The target was a type II toxin-antitoxin system RelE/ParE family toxin.

Target sequence: MSQIRYNNTTNWKIIYFSESVQQEILVMPAGFLARYLRYSDRMEVFGPDLGMPHTRAMGEGLFELRLKATEGIARVFYCTVDGKKIVVLHQFIKKTGKTPSREFETARRRMREVKKNANTQRT

Starting nanobody, numbered sequentially along the chain: QVQLQESGGGLVQPGGSLRLSCIASGRTSSIDIQGWFRQVPGKERTFVSGILLGSGTKYYVNSVKGRFTISRDRAKNTVYLQMNSLKPEDTAVYYCAAFDDDGDFDYWGQGTQVTVSS

Predicted structure:
Amino acid sequence: MSQIRYNNTTNWKIIYFSESVQQEILVMPAGFLARYLRYSDRMEVFGPDLGMPHTRAMGEGLFELRLKATEGIARVFYCTVDGKKIVVLHQFIKKTGKTPSREFETARRRMREVKKNANTQRT
Amino acid sequence: QVQLQESGGGLVQPGGSLRLSCIASGRTSSIDIQGWFRQVPGKERTFVSGILLGSGTKYYVNSVKGRFTISRDRAKNTVYLQMNSLKPEDTAVYYCAAFDDDGDFDYWGQGTQVTVSS
């Protein structure tokens, strides 16, 4: 997904854990995708923590974006790495009231991988 | 409460250009995002391009970046998609969409056919 800004005054860059994660975002129902674009635009200006109810800091640099639309509820997990980069890790569409533990575990595993790779790139 | 009407589709040779228009009418003041989606028969609608009406930020799927340009004429309440260097894989029905800032409503046009063929 490519972005063009009118004045290029962003402080943060959004990147994706993988092409698969990016593709999963692009094929979300349109209502979720539109709201993802709205909040991702804000994050590129203001940073990863837009505050409740839209985002929640989960500790250790992990964040959750909450998307509410007519299609239901979706969650997008992301983290930060040095250089003001936001890495989108995982998304899922919520079928029940609670997030299954496996979705959270997937996001945390991918965060650890991203942070390990970022540390090796510093050297 | 919001009506969207697309126009500008047609038949064009590969490498050609088309300009799609989407005129919005009705209670449009709460719309903060407009975009274009496309659909090939038997498949779901897929995102092509979007514009945030407040910030002017524009989004493109990678397959159209550098070839397609989304723009807005605020005075005419119209969003455009300029499609250059068209390829056979761009053949689809193109839909305009609009999304409410504080509501859960998604608004859709009826679609306009774009066919890229020799």

All structures and binding outcomes here were computed, and none was measured.

## Variant 1: position 102

Asp102→Val, in the binder's CDR3, was predicted to be beneficial. Neither side chain made steady contact with the target, and binder Thr57 stopped packing against target Asp41, so the contacts did not explain the gain. This variant became the incumbent, the best design so far and the basis for further mutations.

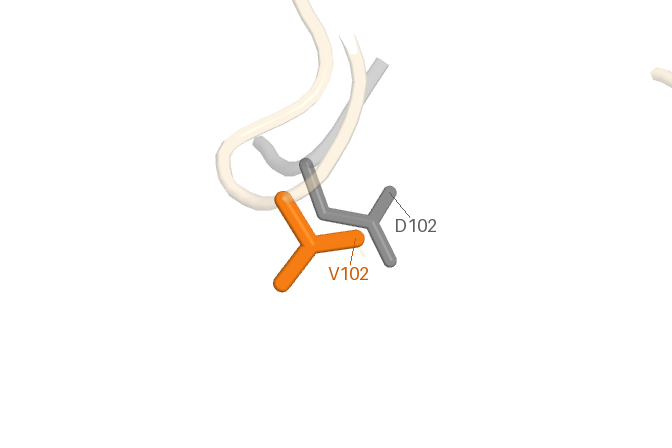
Asp102→Val, with no target residue near enough to draw; close-ups show old side chains in gray, new ones in orange and target residues in blue. Here and below, any dashes link polar atoms that lie close in one sampled model; the discussion ignores those that don't recur across predictions.

## Variant 2: positions 101 and 102

Asp101→Tyr/Val102→Asp sharply decreased predicted affinity. Like the aspartate before it, Tyr101 only grazed target Arg38, while position 102 stayed out of contact. Binder Asn62 lost its hydrogen bond to the backbone of target Met1. Undoing the Val102 gain probably contributed, but the contacts hardly accounted for so large a drop.

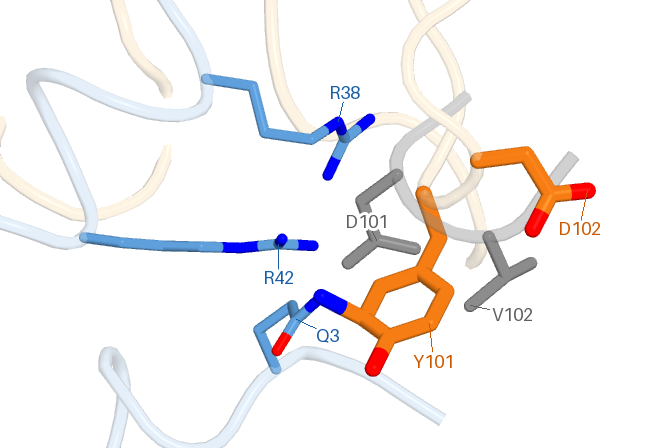
Asp101→Tyr/Val102→Asp near target Arg38 and Arg42, with the old binder overlaid on the new pose.

## Variant 3: positions 52 and 106

Leu52→Met/Asp106→Trp increased predicted affinity. In CDR2, Met52 kept leucine's contact with target Asp41 and also reached Leu37. In CDR3, Asp106 had formed a salt bridge with target Arg35 but lay near the like-charged Glu71. Trp106 instead rested against target Ala30 and Ala34 and hydrogen-bonded to the Ala30 backbone. Alanines leave room on a helix surface for a broad ring, which plausibly suited tryptophan.

The pose also shifted. Binder Ile33 moved from target Arg38 to Leu37, binder Tyr59 met target Leu26, and binder Asp32 lost its salt bridge to target Arg38. Both mutations entered the incumbent, their separate contributions unresolved.

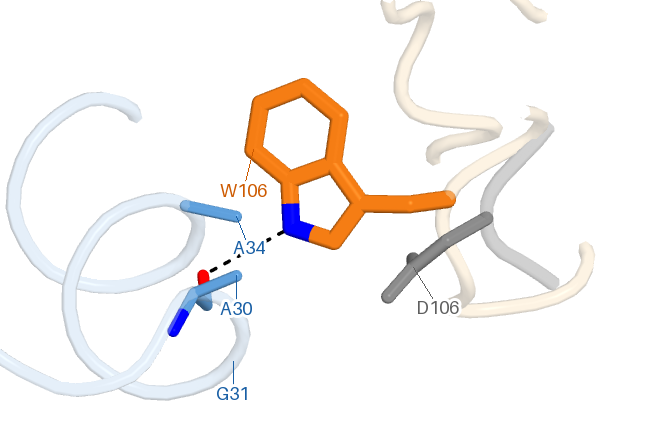
Asp106→Trp beside target Ala30, Gly31 and Ala34, with the old binder overlaid on the new pose.

## Variant 4: positions 52 and 106

Met52→Leu/Trp106→Tyr was predicted to be deleterious. Leucine touched the same target residues as methionine, Leu37 and Asp41. Tyr106 lay against target Ala30 and Gly31 and hydrogen-bonded to Glu71, but gave up Ala34 and the bond to the Ala30 backbone. This made position 106 the likelier cause, although it was not isolated.

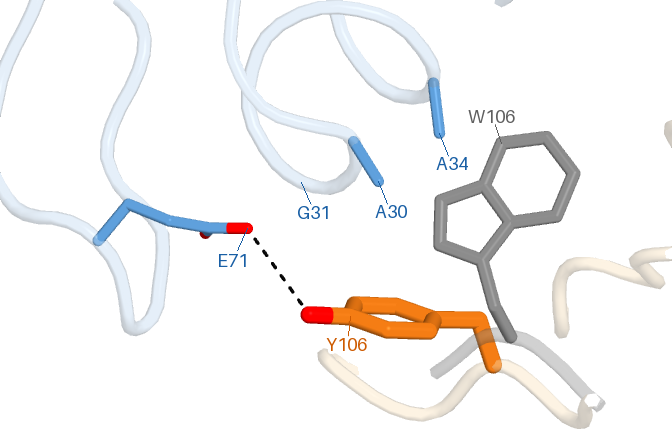
Trp106→Tyr with target Ala30, Gly31, Ala34 and Glu71.

## Variant 5: positions 33 and 104

With Ile33→Thr/Asp104→Met, predicted affinity decreased. In CDR1, Ile33 had covered target Ala34 and Leu37, whereas the smaller, more polar threonine merely brushed Leu37. In CDR3, Met104 replaced salt bridges to target Arg35 and Arg38 with packing and a backbone hydrogen bond at Arg35. Either loss, nonpolar or electrostatic, could have been responsible.

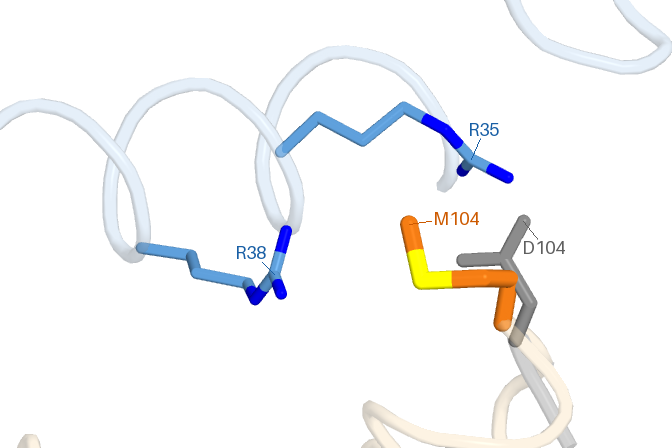
Asp104→Met beside target Arg35 and Arg38.

## Variant 6: position 58

Lys58→Thr was predicted to be neutral. In the shifted pose, neither residue at this CDR2 position engaged the target steadily. The incumbent kept its lysine.

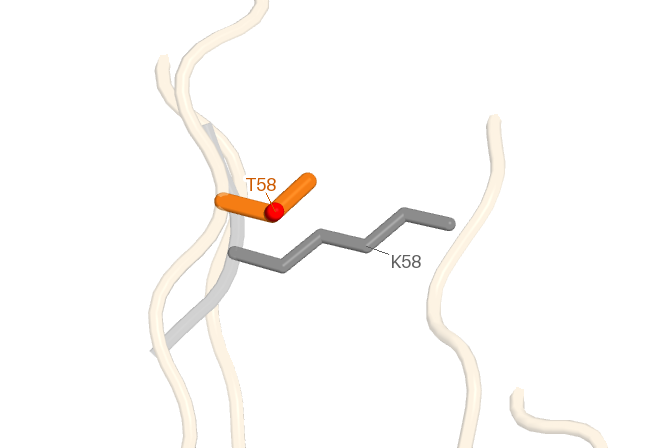
Lys58→Thr, with no target residue near enough to draw.

## Variant 7: positions 59 and 101

Tyr59→Phe/Asp101→Asn was predicted to be strongly deleterious. Tyr59, in CDR2, had spanned target Leu26 and Leu37, but phenylalanine retained only Leu37. Asn101 offered hydrogen bonds to target Arg38, where aspartate had by now formed a salt bridge. Both substitutions were chemically conservative, yet each gave up an interaction.

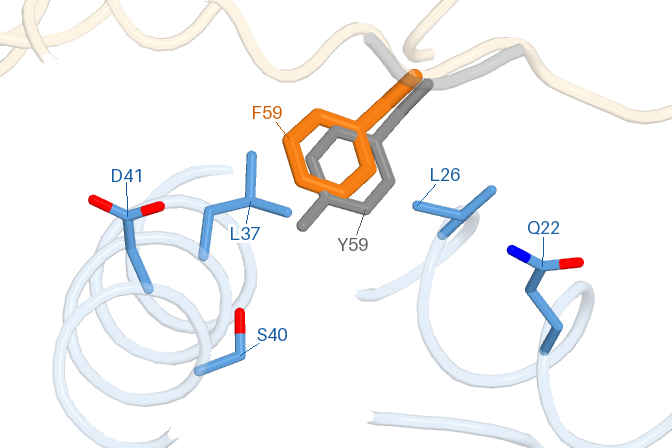
Tyr59→Phe among target Leu26, Leu37, Ser40 and Asp41.

## Variant 8: position 101

Asp101→Pro left predicted affinity about the same and was not adopted. Proline leaned against target Arg38 without a salt bridge, and binder Asp104 also lost its bridge to that arginine. Binder Asp32 regained one, however, and binder Met52 and Phe99 closed against Arg38, perhaps compensating. Charge at 101 thus appeared dispensable, shifting suspicion in the preceding variant toward Phe59.

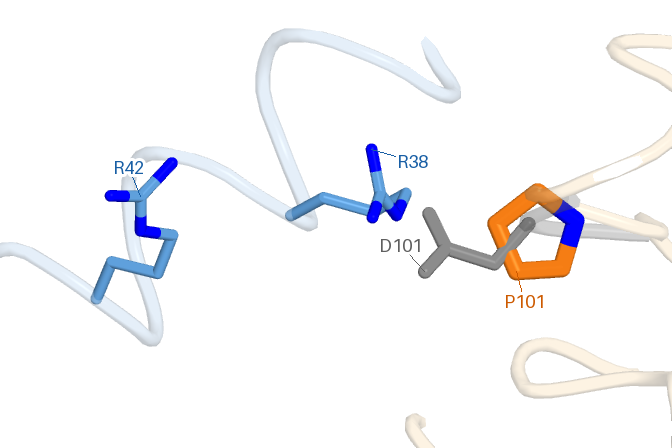
Asp101→Pro near target Arg38 and Arg42.

## Variant 9: positions 59 and 104

Predicted affinity fell steeply with Tyr59→Arg/Asp104→Gln. Arg59 kept contact with target Leu37 and formed a salt bridge with Glu44, but left Leu26. Gln104 exchanged the bridges to target Arg35 and Arg38 for a hydrogen bond to Arg35, and framework Asn62 lost its hydrogen bonds to target Gln23. The new ion pair apparently could not repay these combined losses.

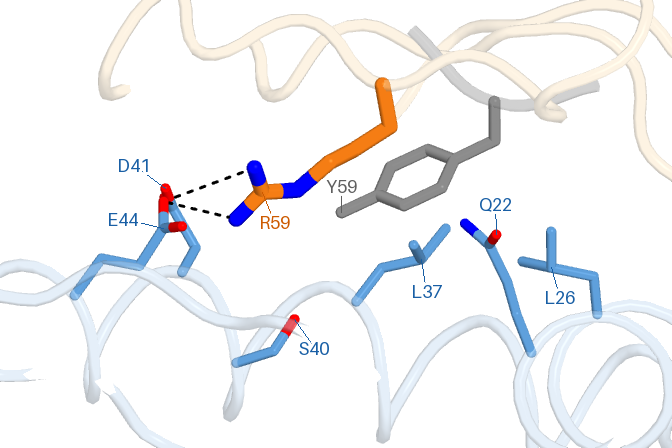
Tyr59→Arg with target Leu26, Leu37 and Glu44.

## Variant 10: position 57

Thr57→Glu was neutral in the predictions and was set aside. This CDR2 threonine had only skimmed target Asp41 and Glu44. Glutamate placed a like charge near Glu44, but a new hydrogen bond from binder Asn62 to target Glu19 may have offset the repulsion.

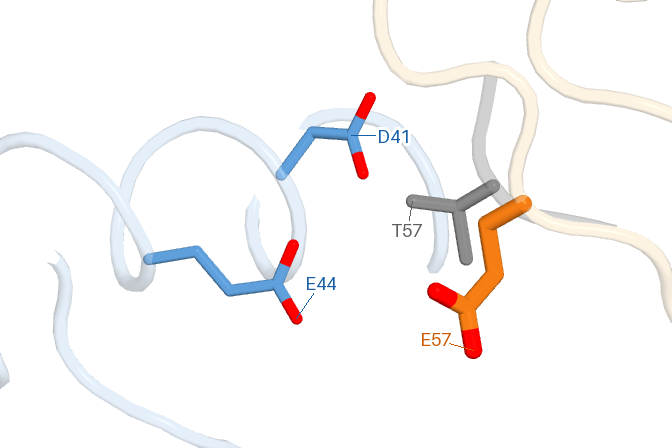
Thr57→Glu beside target Asp41 and Glu44.

## Variant 11: positions 33 and 99

Ile33→Met/Phe99→Leu made little difference to predicted affinity, so the incumbent stood. Met33 kept target Leu37 but released Ala34. In CDR3, Leu99 touched both, where phenylalanine had touched only Ala34. The pair seemed to preserve nonpolar coverage of this patch by dividing it differently.

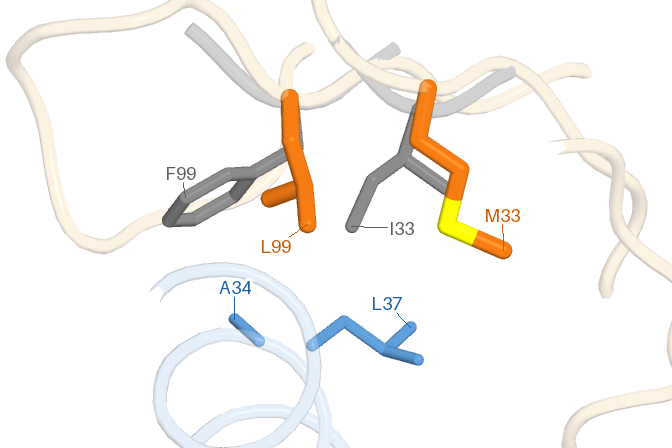
Ile33→Met/Phe99→Leu at target Ala34 and Leu37, with the old binder overlaid on the new pose.

## Variant 12: positions 99 and 106

Phe99→Tyr/Trp106→Met caused a large decrease in predicted affinity. Tyr99 held on to target Ala34, added contact with Arg38 and hydrogen-bonded to Arg35. Met106 touched only target Ala30, losing Ala34 and the backbone hydrogen bond, while binder Asp32 displaced Asp104 as a salt-bridge partner of target Arg38. Removing the indole ring was a plausible cause, though Tyr99 could not be excluded.

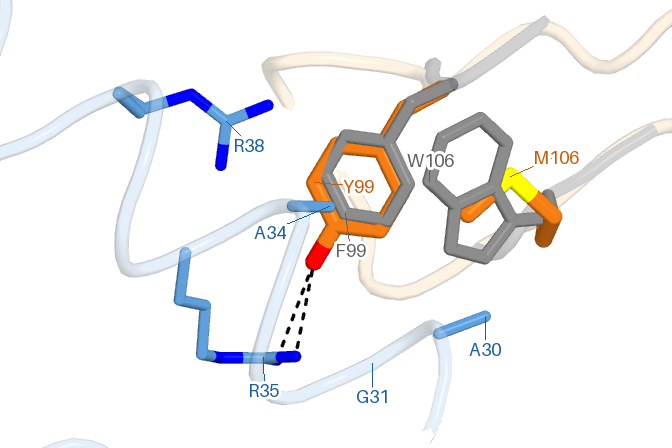
Phe99→Tyr/Trp106→Met with target Ala30, Ala34, Arg35 and Arg38.

## Variant 13: position 106

Trp106→Phe was predicted to be deleterious. Phenylalanine covered target Ala30, Gly31 and Ala34, but had no ring NH to donate to the Ala30 backbone. Binder Asp32 also took over from Asp101 in pairing with target Arg38. This single mutation isolated the preference for tryptophan and suggested that its hydrogen bond or larger ring mattered beyond simple aromatic contact.

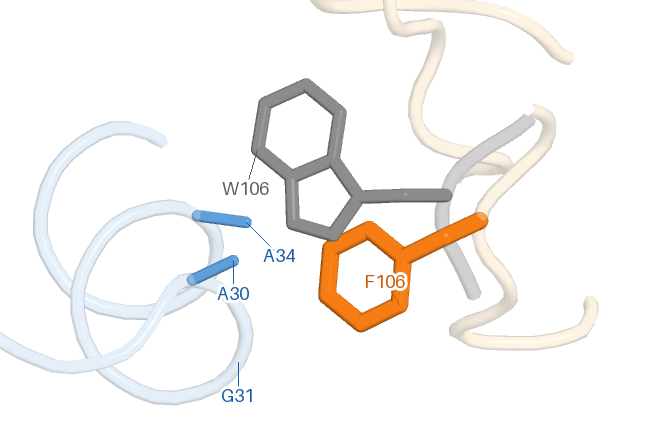
Trp106→Phe against target Ala30, Gly31 and Ala34.

## Variant 14: positions 34 and 57

Gln34→Gly/Thr57→Asn was predicted to be beneficial. Binder position 34, in CDR1, made no steady target contact before or after. Asn57 turned threonine's glancing approach into hydrogen bonds with target Asp41 and Glu44, as an uncharged amide can donate to carboxylates without repulsion. That offered the more direct explanation, although Gly34 might have acted through binder conformation. Both mutations joined the incumbent.

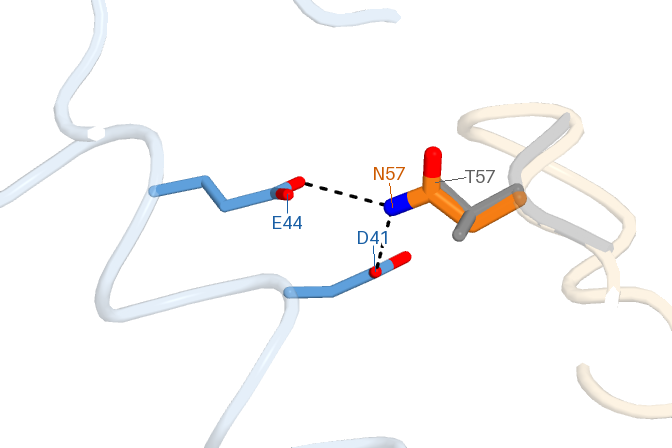
Thr57→Asn beside target Asp41 and Glu44.

## Variant 15: positions 57 and 59

Asn57→Lys/Tyr59→Ile lowered predicted affinity. Lys57 formed a salt bridge with target Glu44 but abandoned Asp41, while Ile59 retained tyrosine's contacts with target Leu26 and Leu37. In the framework, Tyr60 and Asn62 lost hydrogen bonds to target Gln23. Complementary charge again seemed insufficient when neighboring contacts were disturbed.

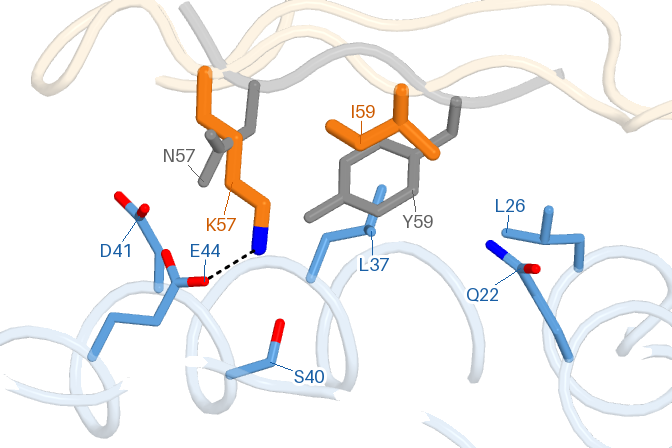
Asn57→Lys/Tyr59→Ile with target Leu26, Leu37, Asp41 and Glu44.

## Variant 16: positions 54 and 104

Gly54→Leu/Asp104→Gly was predicted to be neutral and was not retained. In CDR2, Leu54 lightly touched target Ile4 and Tyr6, where glycine had made no steady contact. Gly104 replaced the salt bridge to target Arg35 with a backbone hydrogen bond, and binder Asp32, Met52 and Phe99 settled against target Arg38. Asp104 therefore seemed replaceable, at least in this combination.

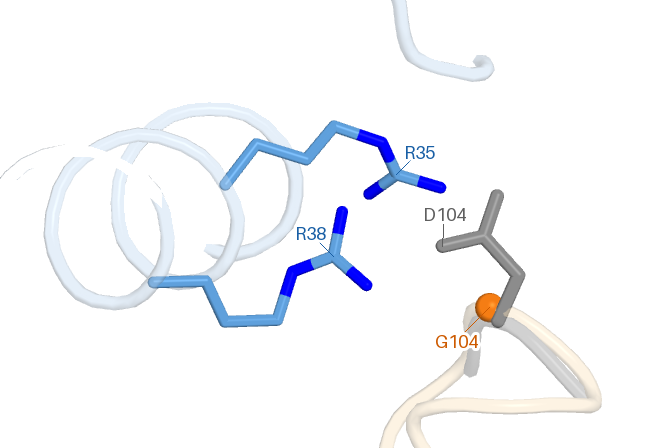
Asp104→Gly near target Arg35 and Arg38.

## Variant 17: position 32

Predicted affinity was essentially unchanged by Asp32→Ser. Both CDR1 side chains made only marginal contact with target Arg38, so there was probably little to lose. The incumbent remained in place.

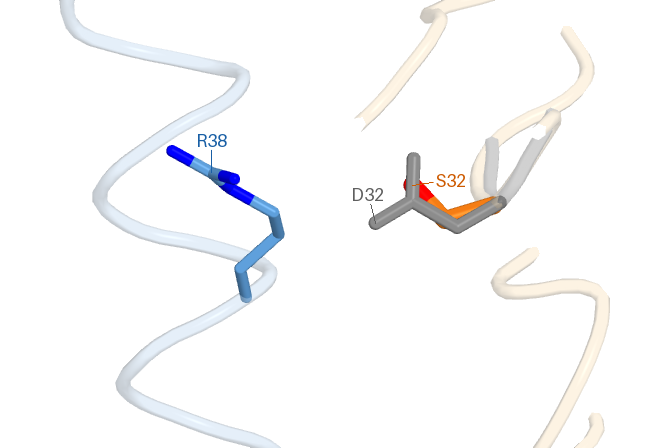
Asp32→Ser near target Arg38.

## The final design and the target's preferences

Variant 14 was the best overall, carrying Gln34→Gly/Leu52→Met/Thr57→Asn/Asp102→Val/Asp106→Trp. Its predicted affinity was far above that of the starting nanobody, and its interface was modelled with confidence.

Final sequence: QVQLQESGGGLVQPGGSLRLSCIASGRTSSIDIGGWFRQVPGKERTFVSGIMLGSGNKYYVNSVKGRFTISRDRAKNTVYLQMNSLKPEDTAVYYCAAFDDVGDFWYWGQGTQVTVSS

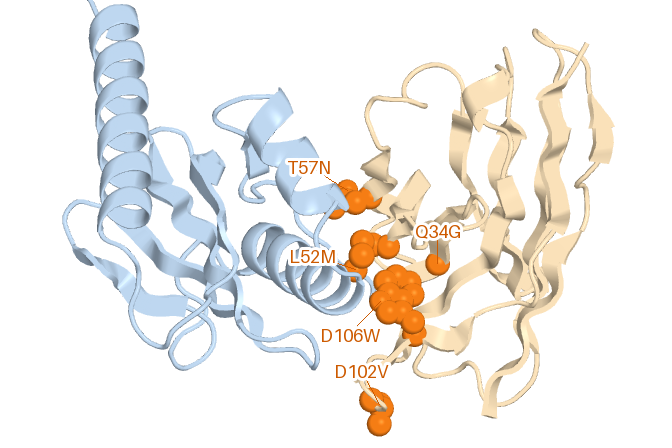
The final complex, with the target in pale blue, the binder in pale orange and side chains differing from the start as orange spheres.

The predictions favored nonpolar coverage of the target's helical surface at Leu26, Ala30, Leu33, Ala34 and Leu37. The clearest preference was for binder Trp106, which combined packing with a hydrogen bond to the target's Ala30 backbone. Binder Ile33, Phe37, Phe47, Met52, Tyr59 and Phe99 completed this coverage, and positions 33 and 99 tolerated a joint change to other hydrophobic residues.

Around this patch, the favored design placed uncharged hydrogen-bond donors against target acids: binder Ser55 at Asp41, and Asn57 at Asp41 and Glu44. Framework Tyr60, Asn62 and Lys65 made polar contacts in the target's Glu19 and Gln23 region. Binder Asp101 and Asp104 paired with target Arg38 and Arg35, respectively, although neither charge appeared essential. Valine was preferred to aspartate at binder position 102 for reasons the contacts did not reveal.

The predictions argued against smaller replacements for Trp106. They also counseled caution with replacing Tyr59, making position 33 small and polar, or pursuing target Glu44 with a positive charge, though each of these was tested only alongside another mutation.